Side-chain swaps in an antibody Fv against an SCP2 sterol-binding domain

The target, from an SCP2 sterol-binding domain-containing protein of Sporolactobacillaceae: MLRERSEHFIDALSQKPSLTPLYKNRRFTVEIQDGYERVWIELADGKCRLLDTEPLEVDITVSGDAQMIETLMDGRERMLLMDEEGRLEVDGTLRNLLALESLFVLTGDEADSWHHRA

The starting Fv: VH: QVQLQQSGTELKKPGASVKISCKATGYTFELFIMEWIKQRPGHGLEWIGEIFDLTGIINYNENFKGKATFTANTSSNTVYMQLSSLTSEDSAVYYCARFDLASDDDYWGQGTLVTVSA VL: DIVMTQSQKFMSTSVGDRVSVTCKASQNVYYDLAWYQEKPGQSPKTLIYSATRKFSGVPDRFTGSASGTDFTLTITNVQSEDLAEYFCQQSGGIPPTFGGGTKLEIK

Folding the sequences together gives this model.
Amino acid sequence: MLRERSEHFIDALSQKPSLTPLYKNRRFTVEIQDGYERVWIELADGKCRLLDTEPLEVDITVSGDAQMIETLMDGRERMLLMDEEGRLEVDGTLRNLLALESLFVLTGDEADSWHHRA
Amino acid sequence: QVQLQQSGTELKKPGASVKISCKATGYTFELFIMEWIKQRPGHGLEWIGEIFDLTGIINYNENFKGKATFTANTSSNTVYMQLSSLTSEDSAVYYCARFDLASDDDYWGQGTLVTVSA
Amino acid sequence: DIVMTQSQKFMSTSVGDRVSVTCKASQNVYYDLAWYQEKPGQSPKTLIYSATRKFSGVPDRFTGSASGTDFTLTITNVQSEDLAEYFCQQSGGIPPTFGGGTKLEIK
């Protein structure tokens, strides 16, 4: 389920303080949808949380079928590659997308295989 | 404070290769994107690609795959771009640019002129 | 690739005037657009990001606006130091792409 998977990502991220600088001094709001559910994740002030209501502004949108969203959030493949191949539809500034991609790959099931460092 | 120092002007013959360096000095942090941009008179600016220092993930513009190769020496805060199989179309000024994801600071190198002439 | 068109290659103005540099995207890039300033002999500098947001240290006389796929950089009270070439860049699609530039001359 998308909400439960998002909670897992947030918990994994909370255990990686080396990544906190990516969202300490800036707001970073993400909308993710899999065709059945829609969630909003806010990264701001060094914290990451699920939002209960739709935010006023969203910096990144990500949509795809449930299997592709699972692959993305498990950090198994690069978000921008999945977008290029048409397996995801992603919108946002390139620099924000690169930051989000890094958060997924460095908190996911294969994090050790991705890093220069983390 | 942060300064990007690029290697000097290159004069090359067709078919050769060239390697351009970009060294960050001053106040640097590993949470940045290093981009490469081509500027050719009459053709404007072209994004070649980028490297995210935290993950080592590289993204190339499709038009430059096989032409450009990025490498990095993280101990010296230096990134490199190699251009292979040079033609007159590769004659340009090449910029490295750094975007700091933690502070939104945006810095450009001084540019490196590459001239390809028979 | 998304094509960014700056139809005016050259513009001429006077100190104190208002000038608008325009840029048109070949498809919707939403607000993922930046403006850069390149002064003679200097590297490009960011003026505007996210179509309307002023980069730190940029004078208030620079503003960005957007309407659909049409983007405008407006310079009010033009100063002699505003002599430069101005480029738009979209980052809503990959690869990011630039406009051809507009050279602003100050009389």

The site is mostly helical. Its nonpolar side comes from Leu19, Pro21, Leu22, Leu80, Leu94, Leu98, Ala99, Val105 and Leu106, interspersed with polar Ser18, Arg95, Glu101 and Ser102. Nearby loops add Arg26, Arg78 and Thr93. Below, antibody residues carry HC (heavy chain) or LC (light chain), and unlabelled residues belong to the target. Numbering runs sequentially along each chain.

Every structure here, and every verdict on whether binding rises, falls or holds, is computed rather than measured. The starting Fv is the initial running best, although the model cannot place it on the target with confidence.

1. The first variant combines HC F29Y in CDR-H1 with HC T55I and I57Y in CDR-H2. Without a reliable starting complex, the old residues have no contacts to assign. Scored against the running best, its predicted binding is better, and all three swaps are kept. HC Tyr29 hydrogen-bonds to the Ser18 backbone and rests on Pro21, HC Ile55 lies against Glu101, Val105 and Leu106, and HC Tyr57 covers Leu98. Adding nonpolar surface opposite a leucine-rich helix plausibly helps the Fv settle, but the credit belongs to the set.

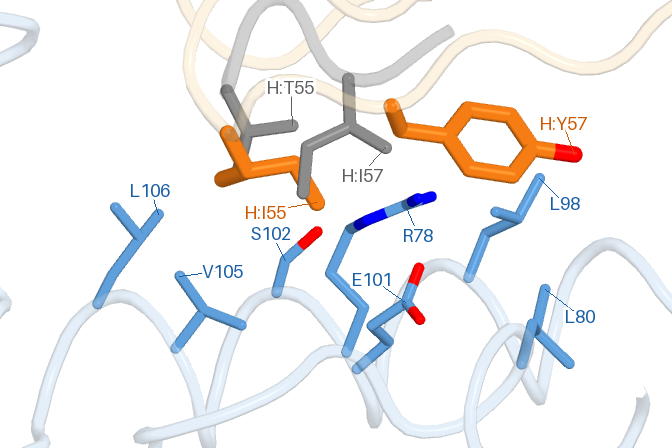
HC T55I and I57Y near Leu98, Glu101, Val105 and Leu106, with old side chains in gray, new ones in orange and target residues in blue. Dashes in these pictures mark polar contacts in a single prediction; the text goes by what most predictions agree on, which may be fewer bonds.

2. LC G92Q puts a long polar side chain into CDR-L3, where the glycine only grazes the target's Gly92, Thr93 and Leu94. Per the model, it probably leaves recognition of the target intact, and the running best stays as it is. The glutamine finds no lasting partner, so the position seems to have room for it without gaining anything from it.

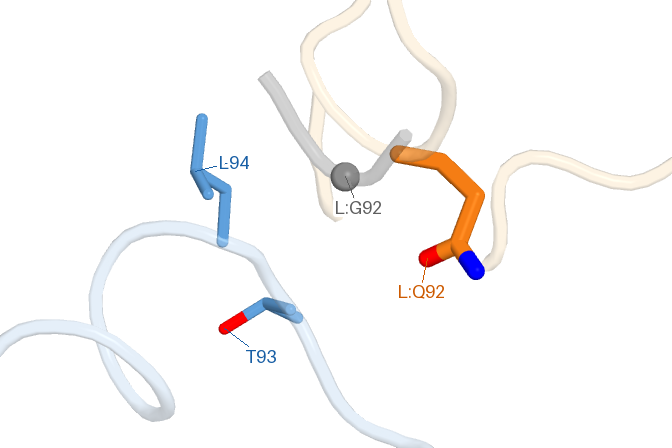
LC G92Q beside Thr93 and Leu94.

3. HC L101I changes a CDR-H3 leucine whose backbone hydrogen-bonds to Arg26. In terms of predicted binding, this is a large step backward from the running best, and it is dropped. The Fv no longer docks convincingly. Isoleucine is just as large and greasy as leucine but branches closer to the backbone, so the likely problem is shape: it may fit the local surface poorly or disturb the loop that presents the hydrogen bond.

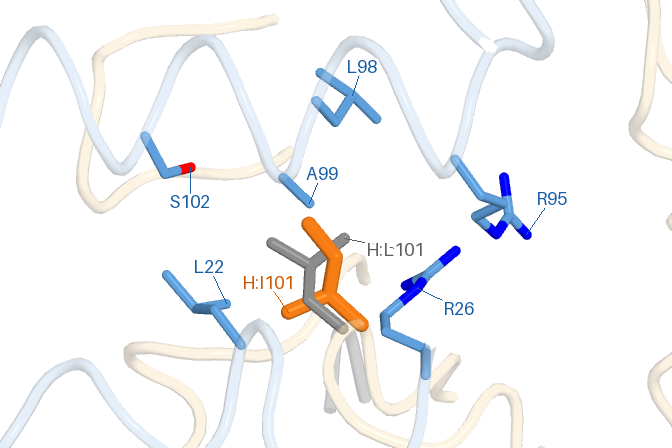
HC L101I among Leu22, Arg26, Arg95, Leu98 and Ala99.

4. Next come HC F52T, HC Y57W and LC D32S together. HC Phe52 sits against Ser102, HC Tyr57 against Leu98, and LC Asp32 in CDR-L1 both touches and hydrogen-bonds to Thr93. The variant's computed binding is judged far worse, so none is kept. No trustworthy complex remains to inspect. Losing one ring, enlarging another and shortening a hydrogen-bonding side chain could each hurt, and this variant cannot separate them.

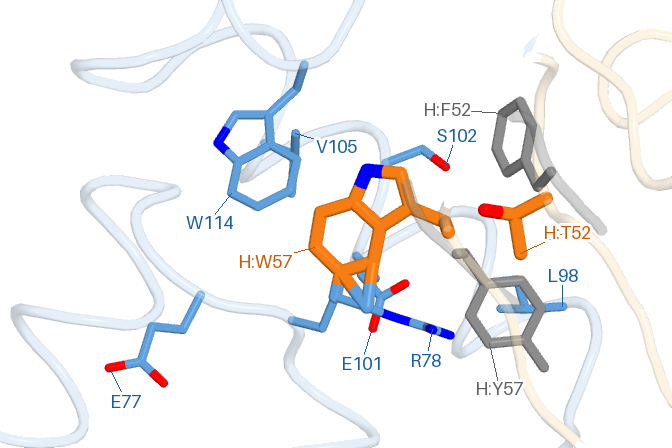
HC Y57W and F52T near Arg78, Leu98, Glu101 and Ser102.

5. This variant carries HC E30D, HC D104P and LC I94G. HC Glu30 brushes Ser18, HC Asp104 forms a salt bridge with Arg26, and LC Ile94 leans on Leu94. Per the model, the combination probably impairs recognition severely, and it is discarded. The position of the Fv becomes uncertain. Proline cannot make the salt bridge and constrains the CDR-H3 backbone, which makes it a reasonable suspect, though either of the other swaps may contribute.

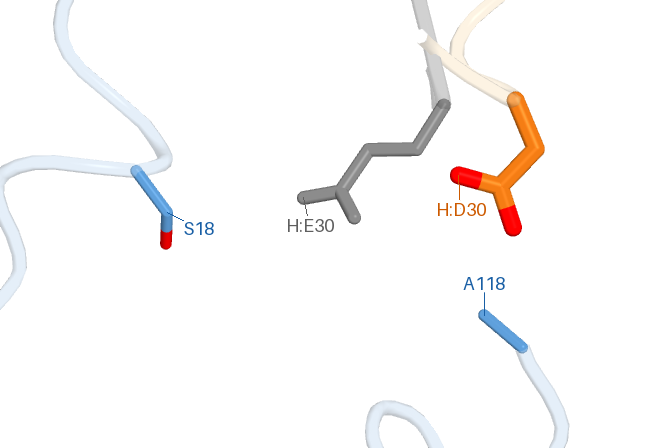
HC E30D with Ser18 and Ala118.

6. HC A102Q lengthens a small CDR-H3 residue that rests on Pro21. For modelled binding, it is a step backward from the running best, and the alanine stays. The glutamine still touches Pro21 but gains no new partner. A proline ring offers little to an amide, so the added polar bulk may be a cost with no return.

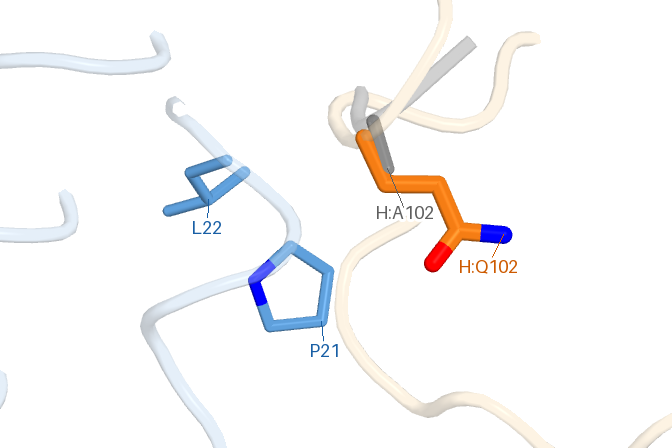
HC A102Q next to Pro21 and Leu22.

7. LC P96L replaces a CDR-L3 proline that lies against Leu94. Compared with the running best, the variant's predicted binding is better, and the swap is carried forward. The leucine makes only glancing contact with Leu94 and Arg95, so direct contacts do not explain the gain. Releasing the proline's backbone constraint might let the loop sit more comfortably.

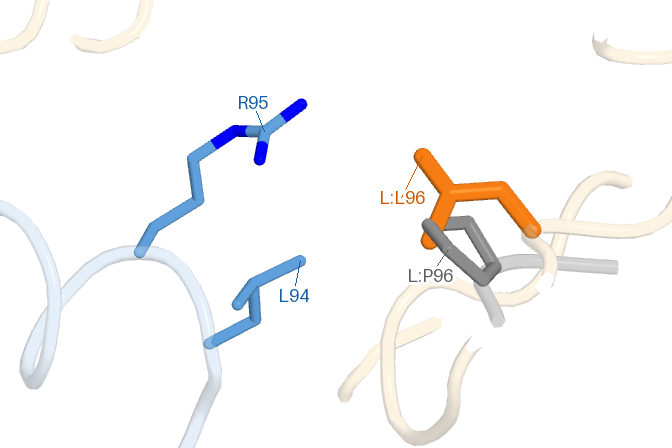
LC P96L near Leu94 and Arg95.

8. HC L31F, HC F52Y and LC G92A go in together. HC Leu31 touches Leu22 and Leu106, HC Phe52 touches Ser102, and LC Gly92 has no steady contact in this complex. The model suggests they probably enhance recognition, and this variant becomes the running best. HC Phe31 now meets Leu19 and Leu22, while HC Tyr52 keeps the Ser102 contact and adds a hydrogen bond to it. LC Ala92 rests on Thr93 and makes a backbone-to-backbone hydrogen bond with Leu94. Elsewhere, HC Leu101 gains contact with Arg95, and HC Tyr29 loses its bond to Ser18. Each swap looks like a sensible refinement of fit, but their shares are unknown.

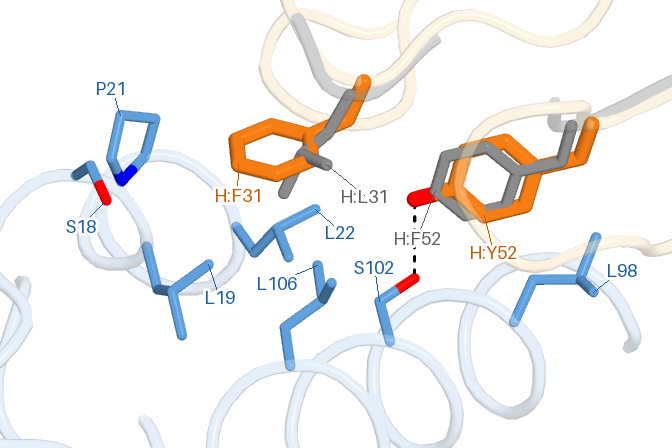
HC L31F and F52Y with Leu19, Leu22, Ser102 and Leu106.

9. LC G93S alters a CDR-L3 glycine that has no persistent contact with the target. In terms of predicted binding, it is an improvement over the running best and is retained. The serine has no persistent contact either, and a salt bridge between HC Glu50 and Arg95 disappears, so the contacts do not account for the result. One possibility is that replacing glycine makes the loop less floppy.

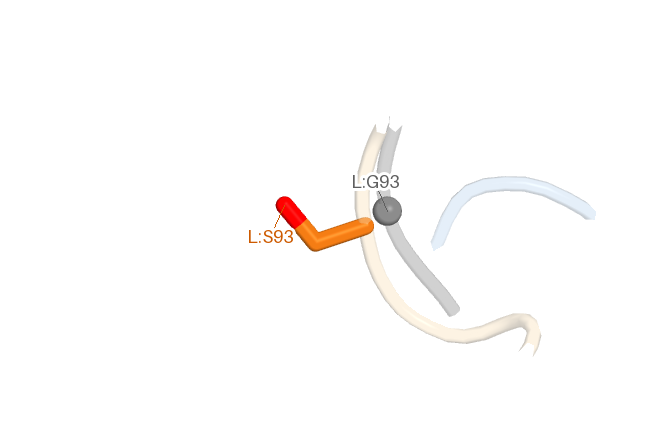
LC G93S, with no target residue close enough to be drawn.

10. HC Y57F is paired with HC L101N. HC Tyr57 lies against Arg78 and Leu98. HC Leu101 by now nestles among Leu22, Arg95, Leu98 and Ala99, with its backbone still bonded to Arg26. The variant's computed binding is judged far worse than that of the running best, and both swaps are rejected. The model loses confidence in the docking. Asparagine puts a polar group into largely nonpolar surroundings, and variant 3 already shows this position to be sensitive, though a role for the lost tyrosine hydroxyl cannot be excluded.

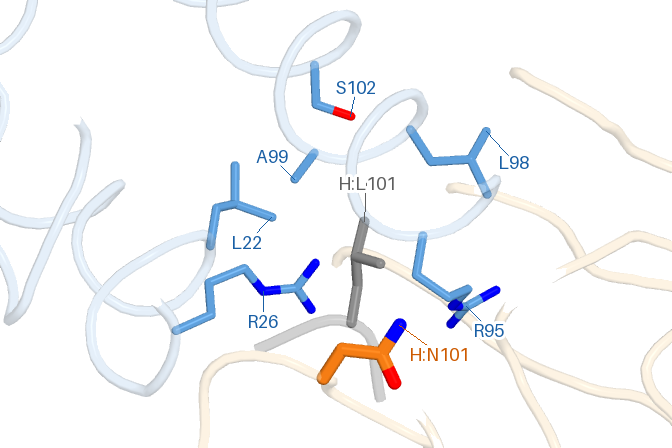
HC L101N among Leu22, Arg26, Arg95, Leu98 and Ala99.

11. This variant changes only the light chain, with LC Y30E, S91L and A92S. LC Tyr30 and LC Ala92 both rest on Thr93, the alanine also bonds to the Leu94 backbone, and LC Ser91 skims Leu94 and Arg95. Per the model, the set probably impairs recognition, so it is left behind. LC Glu30 still touches Thr93, and LC Leu91 gets no more purchase than the serine. LC Ser92 keeps the backbone bond but loses the Thr93 contact. HC Leu101 also slips off Ala99. These losses may outweigh the new contacts of HC Ile33 with Arg95 and LC Asp32 with Thr93, and the return of the HC Glu50 salt bridge.

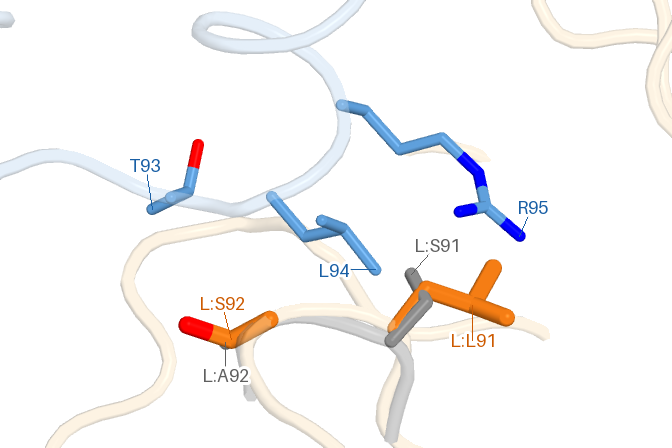
LC A92S and S91L beside Thr93, Leu94 and Arg95.

12. HC Y52I, I55V and Y57R rework CDR-H2. HC Tyr52 touches and hydrogen-bonds to Ser102, HC Ile55 contacts Arg78, Glu101, Val105 and Leu106, and HC Tyr57 covers Arg78 and Leu98. In predicted binding, this is a major step backward, and the running best is unchanged. HC Ile52 now touches Leu98, the HC Val55 backbone bonds to Arg78 and Arg117, and HC Arg57 reaches Leu80 and forms a salt bridge with Glu84. HC Phe31 picks up Leu106 and LC Asp32 picks up Thr93, but HC Leu101 loses Arg95. The new polar links apparently cannot replace the loop's former fit along the helix from Glu101 to Leu106.

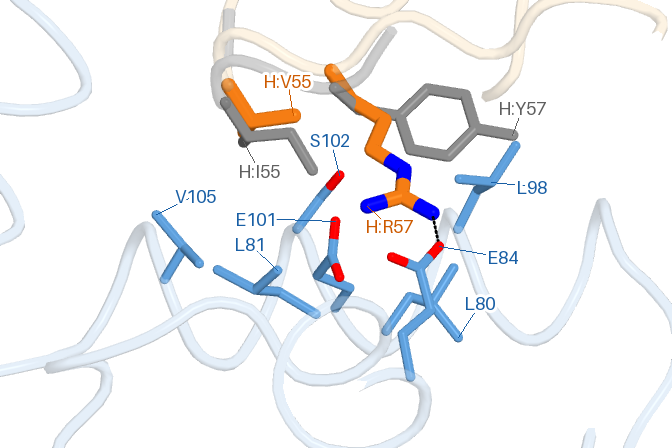
HC I55V and Y57R near Leu80, Glu84, Leu98, Glu101 and Val105.

13. HC D106T in CDR-H3 is combined with LC I94S in CDR-L3. The aspartate has no stable target contact, and the isoleucine leans on Leu94. Against the running best, the variant's modelled binding is better, and both swaps are kept. HC Thr106 also stays clear of the target, and LC Ser94 only brushes Leu94. The contacts offer no explanation, although they suggest that a bulky side chain at LC 94 is dispensable in this combination.

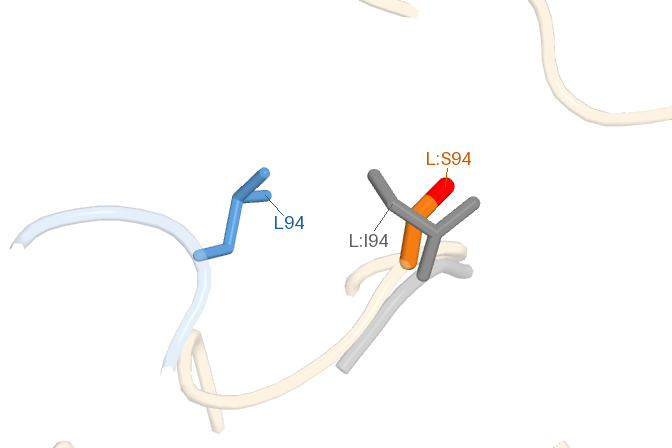
LC I94S next to Leu94.

14. HC I55S shrinks the CDR-H2 residue that lies against Glu101, Val105 and Leu106. Per the model, it probably impairs recognition, and the isoleucine stays. The serine hydrogen-bonds to Glu101 and, through its backbone, to Arg78. However, the Val105 and Leu106 contacts are gone, and HC Tyr57 no longer rests on Arg78. Hydrogen bonds that must compete with water seem a poor trade for covering this nonpolar patch.

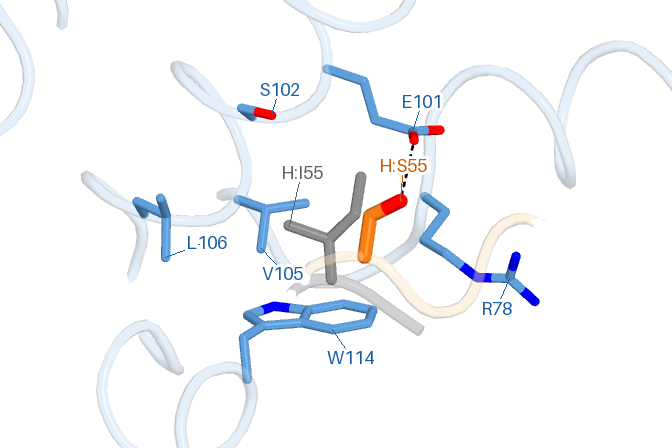
HC I55S with Arg78, Glu101, Val105 and Leu106.

The best design overall is variant 13, which has a confidently modelled interface and is predicted to bind far better than the start. It carries HC F29Y, L31F, F52Y, T55I, I57Y and D106T, plus LC G92A, G93S, I94S and P96L.

Its sequence: VH: QVQLQQSGTELKKPGASVKISCKATGYTYEFFIMEWIKQRPGHGLEWIGEIYDLIGYINYNENFKGKATFTANTSSNTVYMQLSSLTSEDSAVYYCARFDLASDDTYWGQGTLVTVSA VL: DIVMTQSQKFMSTSVGDRVSVTCKASQNVYYDLAWYQEKPGQSPKTLIYSATRKFSGVPDRFTGSASGTDFTLTITNVQSEDLAEYFCQQSASSPLTFGGGTKLEIK

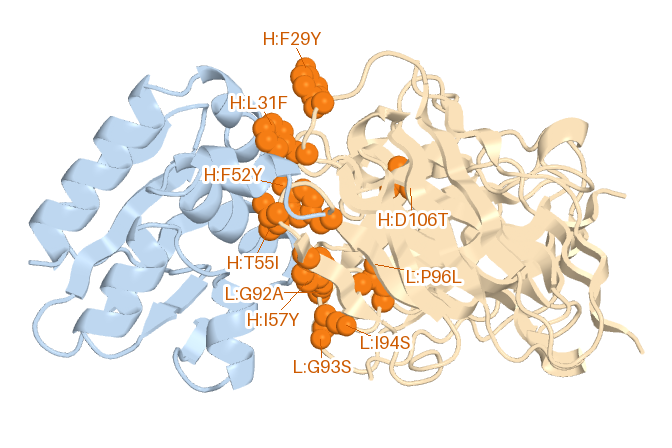
The whole final complex, with the target in pale blue, the Fv in pale orange and side chains that differ from the start as orange spheres.

For this target, the predictions favor well-shaped nonpolar cover of the helices, mostly from the heavy chain. Single swaps support leucine at HC 101, among Leu22, Arg95, Leu98 and Ala99, isoleucine at HC 55 over Val105 and Leu106, and a small alanine at HC 102 against Pro21. The final model also places HC Leu54 on Leu106 and uses aromatic rings: HC Phe31 on Leu19 and Leu22, HC Tyr52 hydrogen-bonded to Ser102, HC Tyr57 on Arg78 and Leu98, and HC Phe99 on Arg95. Acidic HC Glu35 and HC Asp104 pair with Arg95 and Arg26, respectively. None of these latter positions is tested alone.

On the light chain, the favored arrangement has LC Tyr30 and LC Ala92 against Thr93, a backbone bond from LC Ala92 to Leu94, and LC Ser91 hydrogen-bonded to Arg95. LC Ser93 and LC Leu96 are also preferred, perhaps through loop shape. The predictions argue against isoleucine or, less certainly, a polar residue at HC 101, against polar bulk at HC 102, and against giving up the nonpolar contacts of CDR-H2 for extra hydrogen bonds or salt bridges.